# Nanobody variants against a Halobacteria nucleic acid-binding protein

Target, a nucleic acid-binding protein from Halobacteria: MPTAVVTDTGPIIHLAEADALSLLSVFDEIHIPDAVLGELEAGTVPTGVDDLDAEIREVTSTEDPYPDLDPGETAALRLAERTETILLTDDLDARTVAADRGVEVHGSIGVVLYAYSNDRLDSDDAKTLLQALHRDTTLYLAKPLLNHAIRLVEQDESGW

Starting nanobody, numbered sequentially along the chain: EVQLVESGGGLVQAGGSLRLSCAASGFTISSATLDWYRQAPGKQRVVVANIDEEGDTEYSNSVKGRFTISRDNAKNTVYLQMNSLKPEDTAVYYCAAVKLSPGFGQYDYWGQGTQVTVSS

Backbone model:
């Protein structure tokens, strides 16, 4: 089944910081709201964003403000909600709002686990990348959650 | 339906103690990472403490040495023991569970919060 995602700025930056931005190609469709692209361009655009086979999506108006979300997060959540598409975000407030609205939401560790489950990463590479997300990126990833993710990869050797 | 229900909040004098409880229903906590977050007035929700499925913990620097997270899998409950409370600890405290699943991703569950107020 084709898998489509809408991503905000966070997973793009965090995966790029771990030298794994290309991992987003595990998804059949990658949608980037125009506001998210604008946020990336206002900073330093990570190397490799142009190489993603992603669709830039115009997201109209801000009729329903999400109090604590920035424009890119708002646009991504609206697009994901409207199209019933998975939202990728690492922002705690965005994840909370998405869950409250019934939007399926995952983050950078979810991308790694998905790639592993789809044989795009072997066990050792997945564990190394999870460690890199904790150690080498601006993503806040609690060590207990990191260890839990690593143990799930290890336990899968006996079957998920 | 998955529910997390916090209890044990209230008003306490600076230097005092409270114990928060978070009872889970609709899933078993034994396979989840459990967290406590707090949100002070006008501020963003921030992590306080985490505990993994094997009992290993992590604390924010602002609470390390004063707060203790624990879990009781038999009661399906996570706790936050808060000692040496300061007015800066005044916040709504939220329990959260993170469940990781084969195939995809991370599923977050949140409680409704319990108010803790520390008077000087």
């Amino acid at each position: 089944m084709p898998t489509a995602v809408v991503t905000d700025t966070g997973p793009i930056i965090h995966l790029a910081e771990a030298d794994a931005l290309s991992l987003l190609s595990v998804f059949d469709e990658i949608h980037i709201p125009d506001a998210v692209l604008g946020e990336l361009e206002a900073g330093t655009v990570p190397t490799g964003v142009d190489d993603l086979d992603a669709e830039i999506r115009e997201v109209t108006s801000t009729e329903d403000p999400y109090p604590d979300l920035d424009p890119g997060e708002t646009a991504a959540l609206r697009l994901a909600e409207r199209t019933e598409t998975i939202l990728l975000t690492d922002d705690l407030d965005a994840r909370t709002v998405a869950a409250d609205r019934g939007v399926e939401v995952h983050g950078s560790i979810g991308v790694v686990l998905y790639a592993y489950s789809n044989d795009r990463l072997d066990s050792d590479d997945a564990k190394t990348l999870l460690q890199a997300l904790h150690r080498d990126t601006t993503l806040y990833l609690a060590k207990p959650l990191l260890n839990h993710a690593i143990r799930l990869v290890e336990q899968d050797e006996s079957g998920w | 339906e998955v529910q997390l229900v916090e209890s044990g909040g209230g008003l306490v004098q600076a230097g005092g103690s409270l114990r928060l409880s978070c009872a889970a229903s609709g899933f078993t906590i034994s396979s989840a990472t459990l967290d406590w977050y707090r949100q002070a007035p006008g501020k963003q929700r921030v992590v306080v403490a985490n505990i993994d499925e094997e009992g290993d913990t992590e604390y924010s620097n602002s609470v390390k040495g004063r707060f203790t997270i624990s879990r009781d899998n038999a009661k399906n409950t996570v706790y936050l023991q808060m000692n040496s409370l300061k007015p800066e600890d005044t916040a709504v405290y939220y329990c959260a569970a993170v469940k990781l699943s084969p195939g995809f991703g991370q599923y977050d569950y949140w409680g409704q919060g319990t108010q803790v107020t520390v008077s000087s």

All structures and outcomes here were computed from predictions of the binding interface, and none was measured.

## Step 1: F to Y at position 104

In the binder's CDR3, F104 sat against target residues F27, I86, H106, G110 and Y114. With Y in its place, predicted affinity was far lower than for the starting design.

The variant could not be placed reliably on the target. Y adds only a hydroxyl, so this largely nonpolar pocket may have lacked room or a hydrogen-bond partner for it.

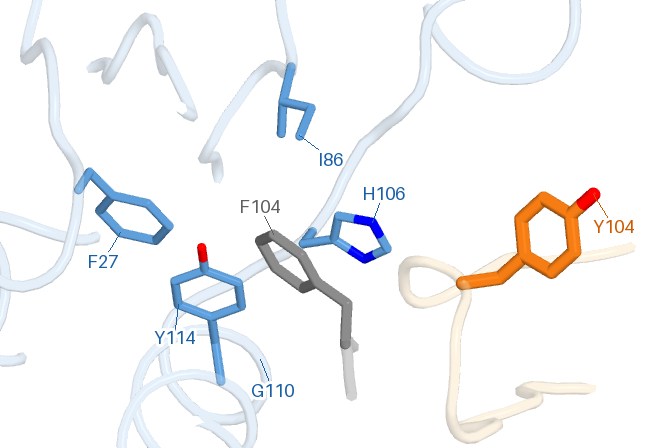
F (gray) to Y (orange) at position 104, laid onto the earlier pose, with target F27, I86, H106, G110 and Y114 in blue. Dashes in these pictures mark polar contacts in a single prediction; the text goes by what most predictions agree on, which may be fewer bonds.

## Step 2: E to T at position 53

The binder's E53, in CDR2, lay against target H148 and formed a salt bridge with target R151. The change to T was expected to reduce affinity greatly.

No dependable binding pose emerged. Short, branched and neutral, T probably could not replace either the reach or the charge of E.

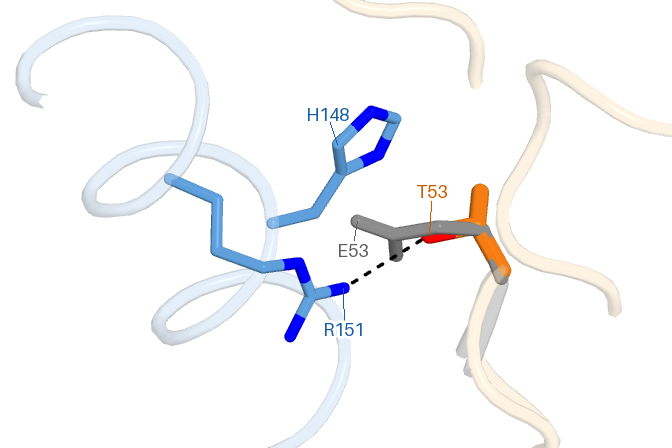
E to T at position 53, with target H148 and R151.

## Step 3: G to L at position 103

G103 of CDR3 hydrogen-bonded through its backbone to target S117. Predicted affinity was lower with L.

L103 only grazed target Y114 and S117, and the hydrogen bond was gone. Elsewhere, binder L100 gained contact with target L113, while binder N50 lost target A142. The loop may have needed glycine's flexibility to lie well against the target.

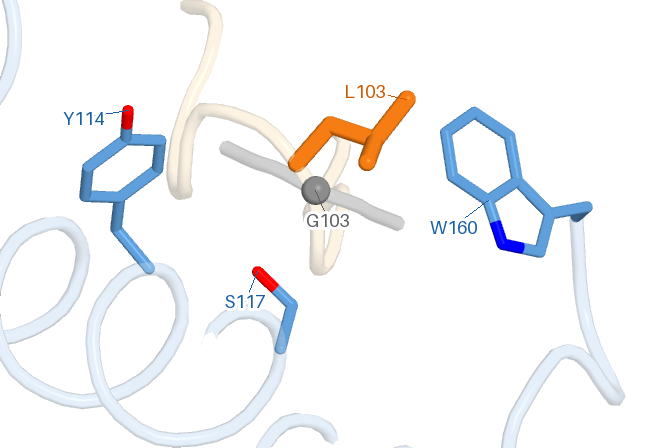
G to L at position 103, with target Y114, S117 and W160.

## Step 4: E to Y at position 58

In CDR2, E58 hydrogen-bonded to the backbone of target K143 and rested on target P144. Substituting Y was expected to reduce affinity.

Its contacts were too uncertain to read, but a rigid ring plausibly fitted the start of this target helix less well than a flexible acid.

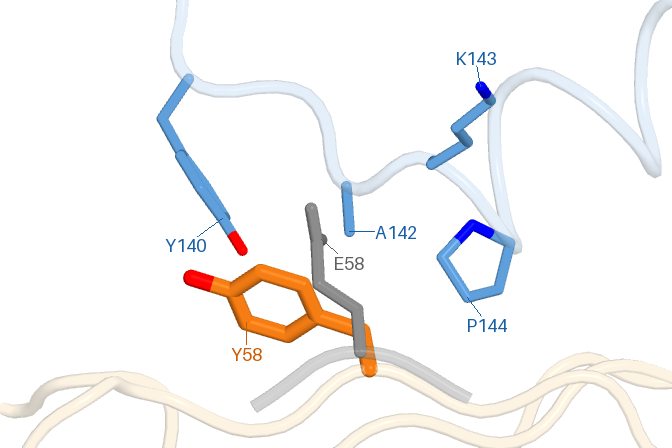
E to Y at position 58, with target Y140, A142, K143 and P144.

## Step 5: L to G at position 100

L100 in CDR3 covered L145, H148 and A149 on one face of a target helix. Predicted affinity was lower once it became G.

The model settled on no clear pose. Removing the side chain likely left that largely hydrophobic patch uncovered.

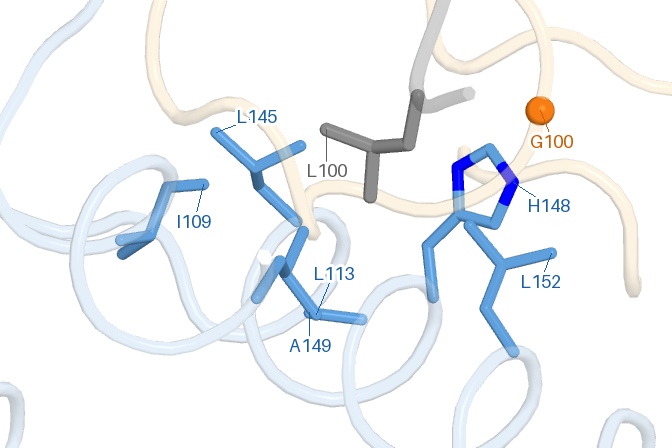
L to G at position 100, laid onto the earlier pose, with target I109, L113, L145, H148, A149 and L152.

## Step 6: E to F at position 53

This change put an aromatic ring where binder E53 met target H148 and R151. Predicted affinity was much lower.

The resulting complex was uncertain. Since small T and large F both fared badly, the missing negative charge was a likelier cause than size.

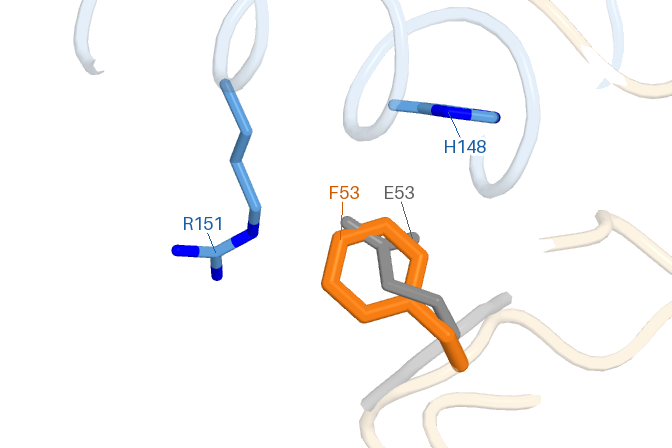
E to F at position 53, with target H148 and R151.

## Step 7: G to Y at position 103

Y replaced binder G103, whose backbone had bonded to target S117. The change was expected to reduce affinity.

No trustworthy contacts could be assigned. Together with the L variant, the result suggested that this part of CDR3 accommodated bulky side chains poorly.

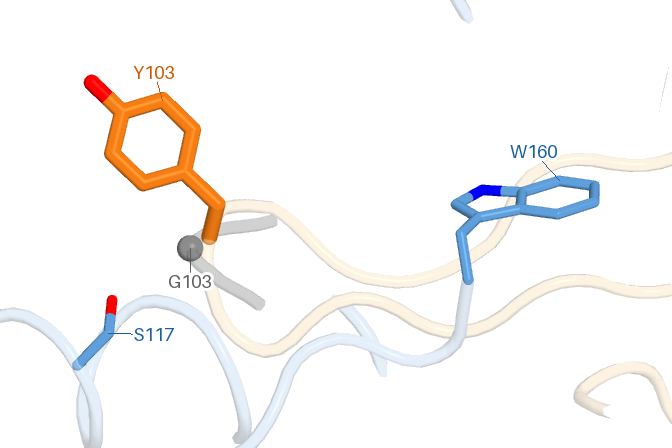
G to Y at position 103, with target S117 and W160.

## Step 8: E to W at position 54

E54 of CDR2 lay along target R151 and formed a salt bridge with it. With W, predicted affinity was far lower.

The variant had no well-defined placement. Either the large ring or the lost charge could have been responsible, and this step alone could not separate them.

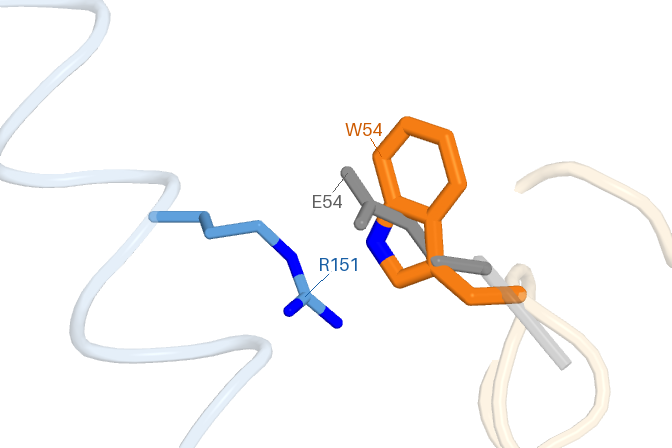
E to W at position 54, with target R151.

## Step 9: E to Q at position 54

Binder E54, paired with target R151, was changed to a neutral amide of similar size. This was expected to enhance affinity, and the variant became the working design.

Q54 still lay against R151, without the salt bridge. Charge therefore seemed dispensable here, pointing to bulk as the trouble with W. Q may also have eased repulsion within a loop that held the acidic binder residues D52, E53 and D56.

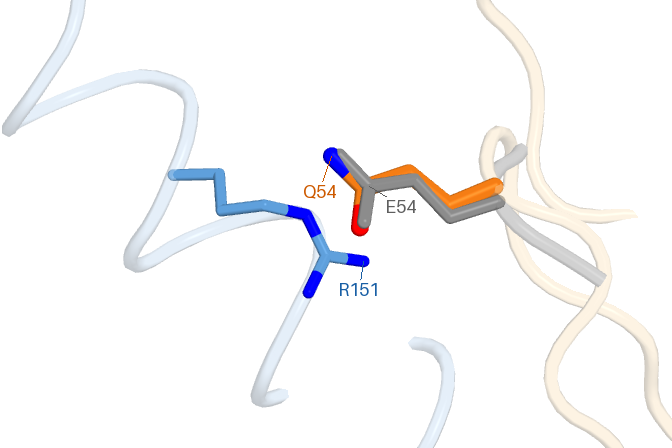
E to Q at position 54, with target R151.

## Step 10: E to D at position 53

This change shortened binder E53, which touched target H148 and paired with target R151, by one carbon. Predicted affinity was essentially unchanged, and the working design kept E.

D53 preserved both interactions. Set beside T and F, it supported the inference that an acid mattered more than its exact length.

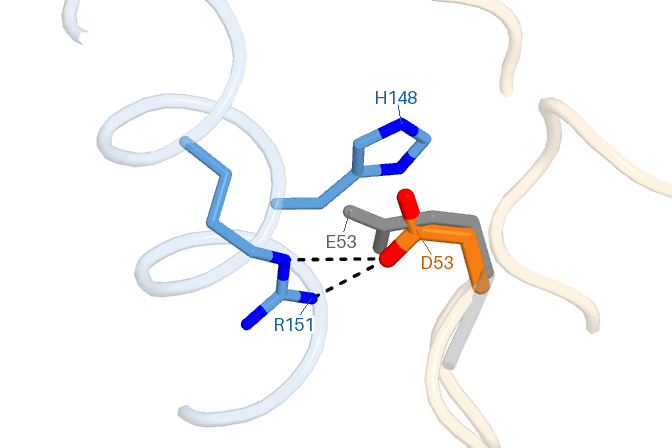
E to D at position 53, with target H148 and R151.

## Step 11: V to L at position 98

V98 in CDR3 made a hydrophobic contact with target L145. Lengthening it to L was expected to reduce affinity.

L98 still touched L145, but binder Q106 lost contact with target I109. The larger side chain may have nudged CDR3 aside without finding a new partner.

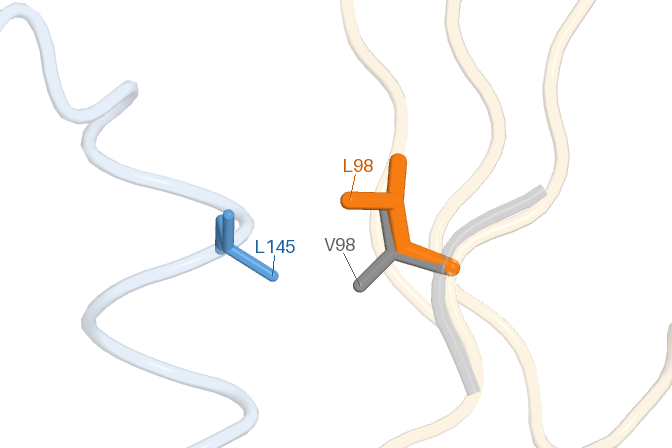
V to L at position 98, with target L145.

## Step 12: D to N at position 52

D52 of CDR2 rested on target P144 and formed a salt bridge with target R151. Predicted affinity was higher with N, which joined Q54 in the working design.

N52 stayed against P144 and hydrogen-bonded to its backbone. Binder D56 took up a salt bridge with R151, while binder N50 lost target A142. The benefit plausibly came from the amide, which, unlike a carboxylate, can donate a hydrogen bond to a backbone carbonyl.

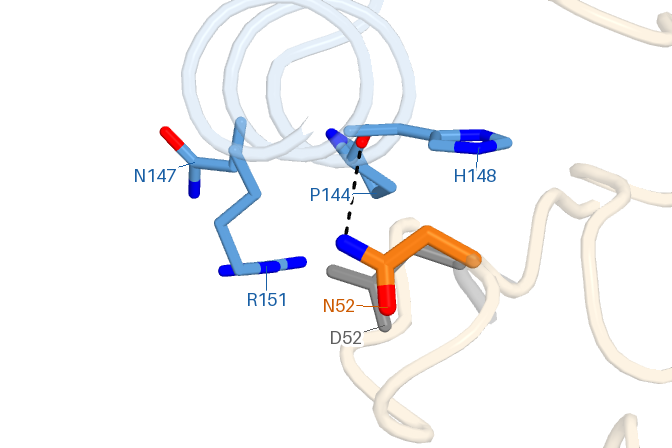
D to N at position 52, with target P144, N147, H148 and R151.

## Step 13: S to R at position 101

S101 in CDR3 only brushed target L152 and W160. The change to R left predicted affinity about level and was not carried forward.

R101 made only marginal contact with target L113 and L152, although binder Q106 gained packing against target R95. Neither side chain at position 101 appeared to contribute much.

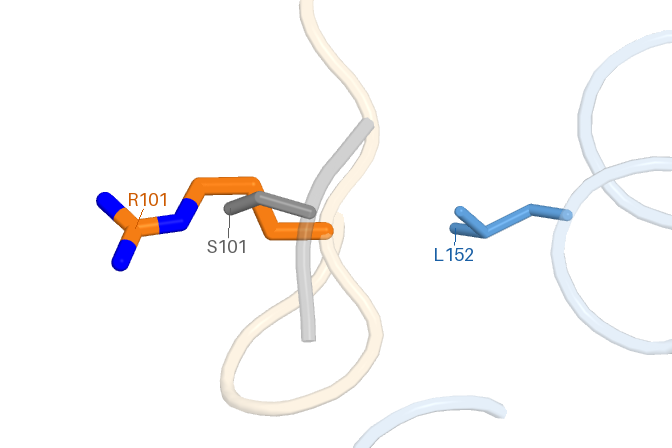
S to R at position 101, with target L152.

## Step 14: L to Y at position 100

Y took the place of binder L100, which lay over target L145, H148 and A149. This was expected to reduce affinity sharply.

No convincing complex was predicted. With G also disfavored, the site seemed to suit a medium-sized hydrophobic group, and Y was perhaps too large or too polar at its tip.

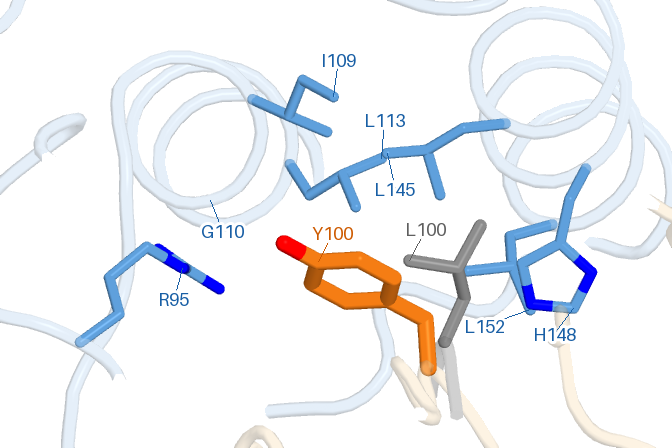
L to Y at position 100, with target residues including I109, L113, L145, H148 and L152.

## Step 15: T to V at position 33

In CDR1, T33 touched target L145 and hydrogen-bonded to target H148. Swapping its hydroxyl for a methyl was expected to enhance affinity, and V entered the working design.

V33 nestled against target P144, L145 and H148. Binder E53 gained a hydrogen bond to H148 and packing against target R151, binder N50 regained target A142, and binder D56 lost its salt bridge. V probably matched this nonpolar surface better, while E53 supplied H148 with a polar partner.

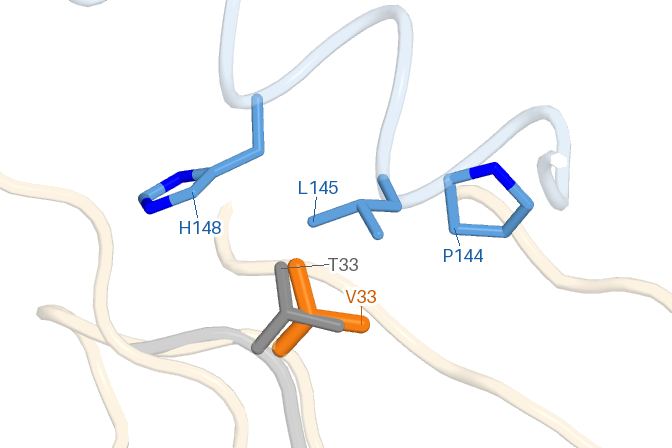
T to V at position 33, with target P144, L145 and H148.

## The resulting design

The best design in the series combined E to Q at position 54, D to N at position 52 and T to V at position 33. Its predicted affinity was far higher than that of the start, and its interface was modelled with moderate confidence.

Final sequence: EVQLVESGGGLVQAGGSLRLSCAASGFTISSAVLDWYRQAPGKQRVVVANINEQGDTEYSNSVKGRFTISRDNAKNTVYLQMNSLKPEDTAVYYCAAVKLSPGFGQYDYWGQGTQVTVSS

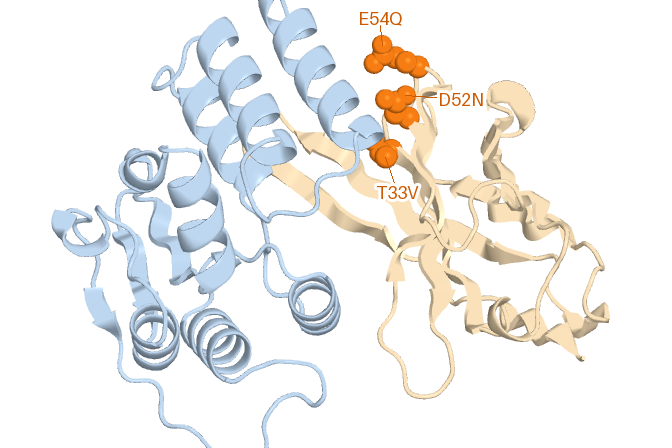
The whole final complex, with the target pale blue, the binder pale orange and the changed side chains V33, N52 and Q54 as orange spheres.

## What this target wanted from a binder

The predictions favored closely fitted hydrophobic side chains: binder F104 in the pocket lined by target F27, I86, H106 and Y114, and binder V33, V98 and L100 around target L145. In CDR2, they favored an acid at position 53 facing target R151, flanked by neutral amides at 52 and 54. Not every salt bridge appeared worth keeping.

They disfavored Y at binder positions 58, 100 and 104, extra bulk at 54, 98 and 103, and removal of either the side chain at 100 or the charge at 53. Position 101 accepted S and R about equally.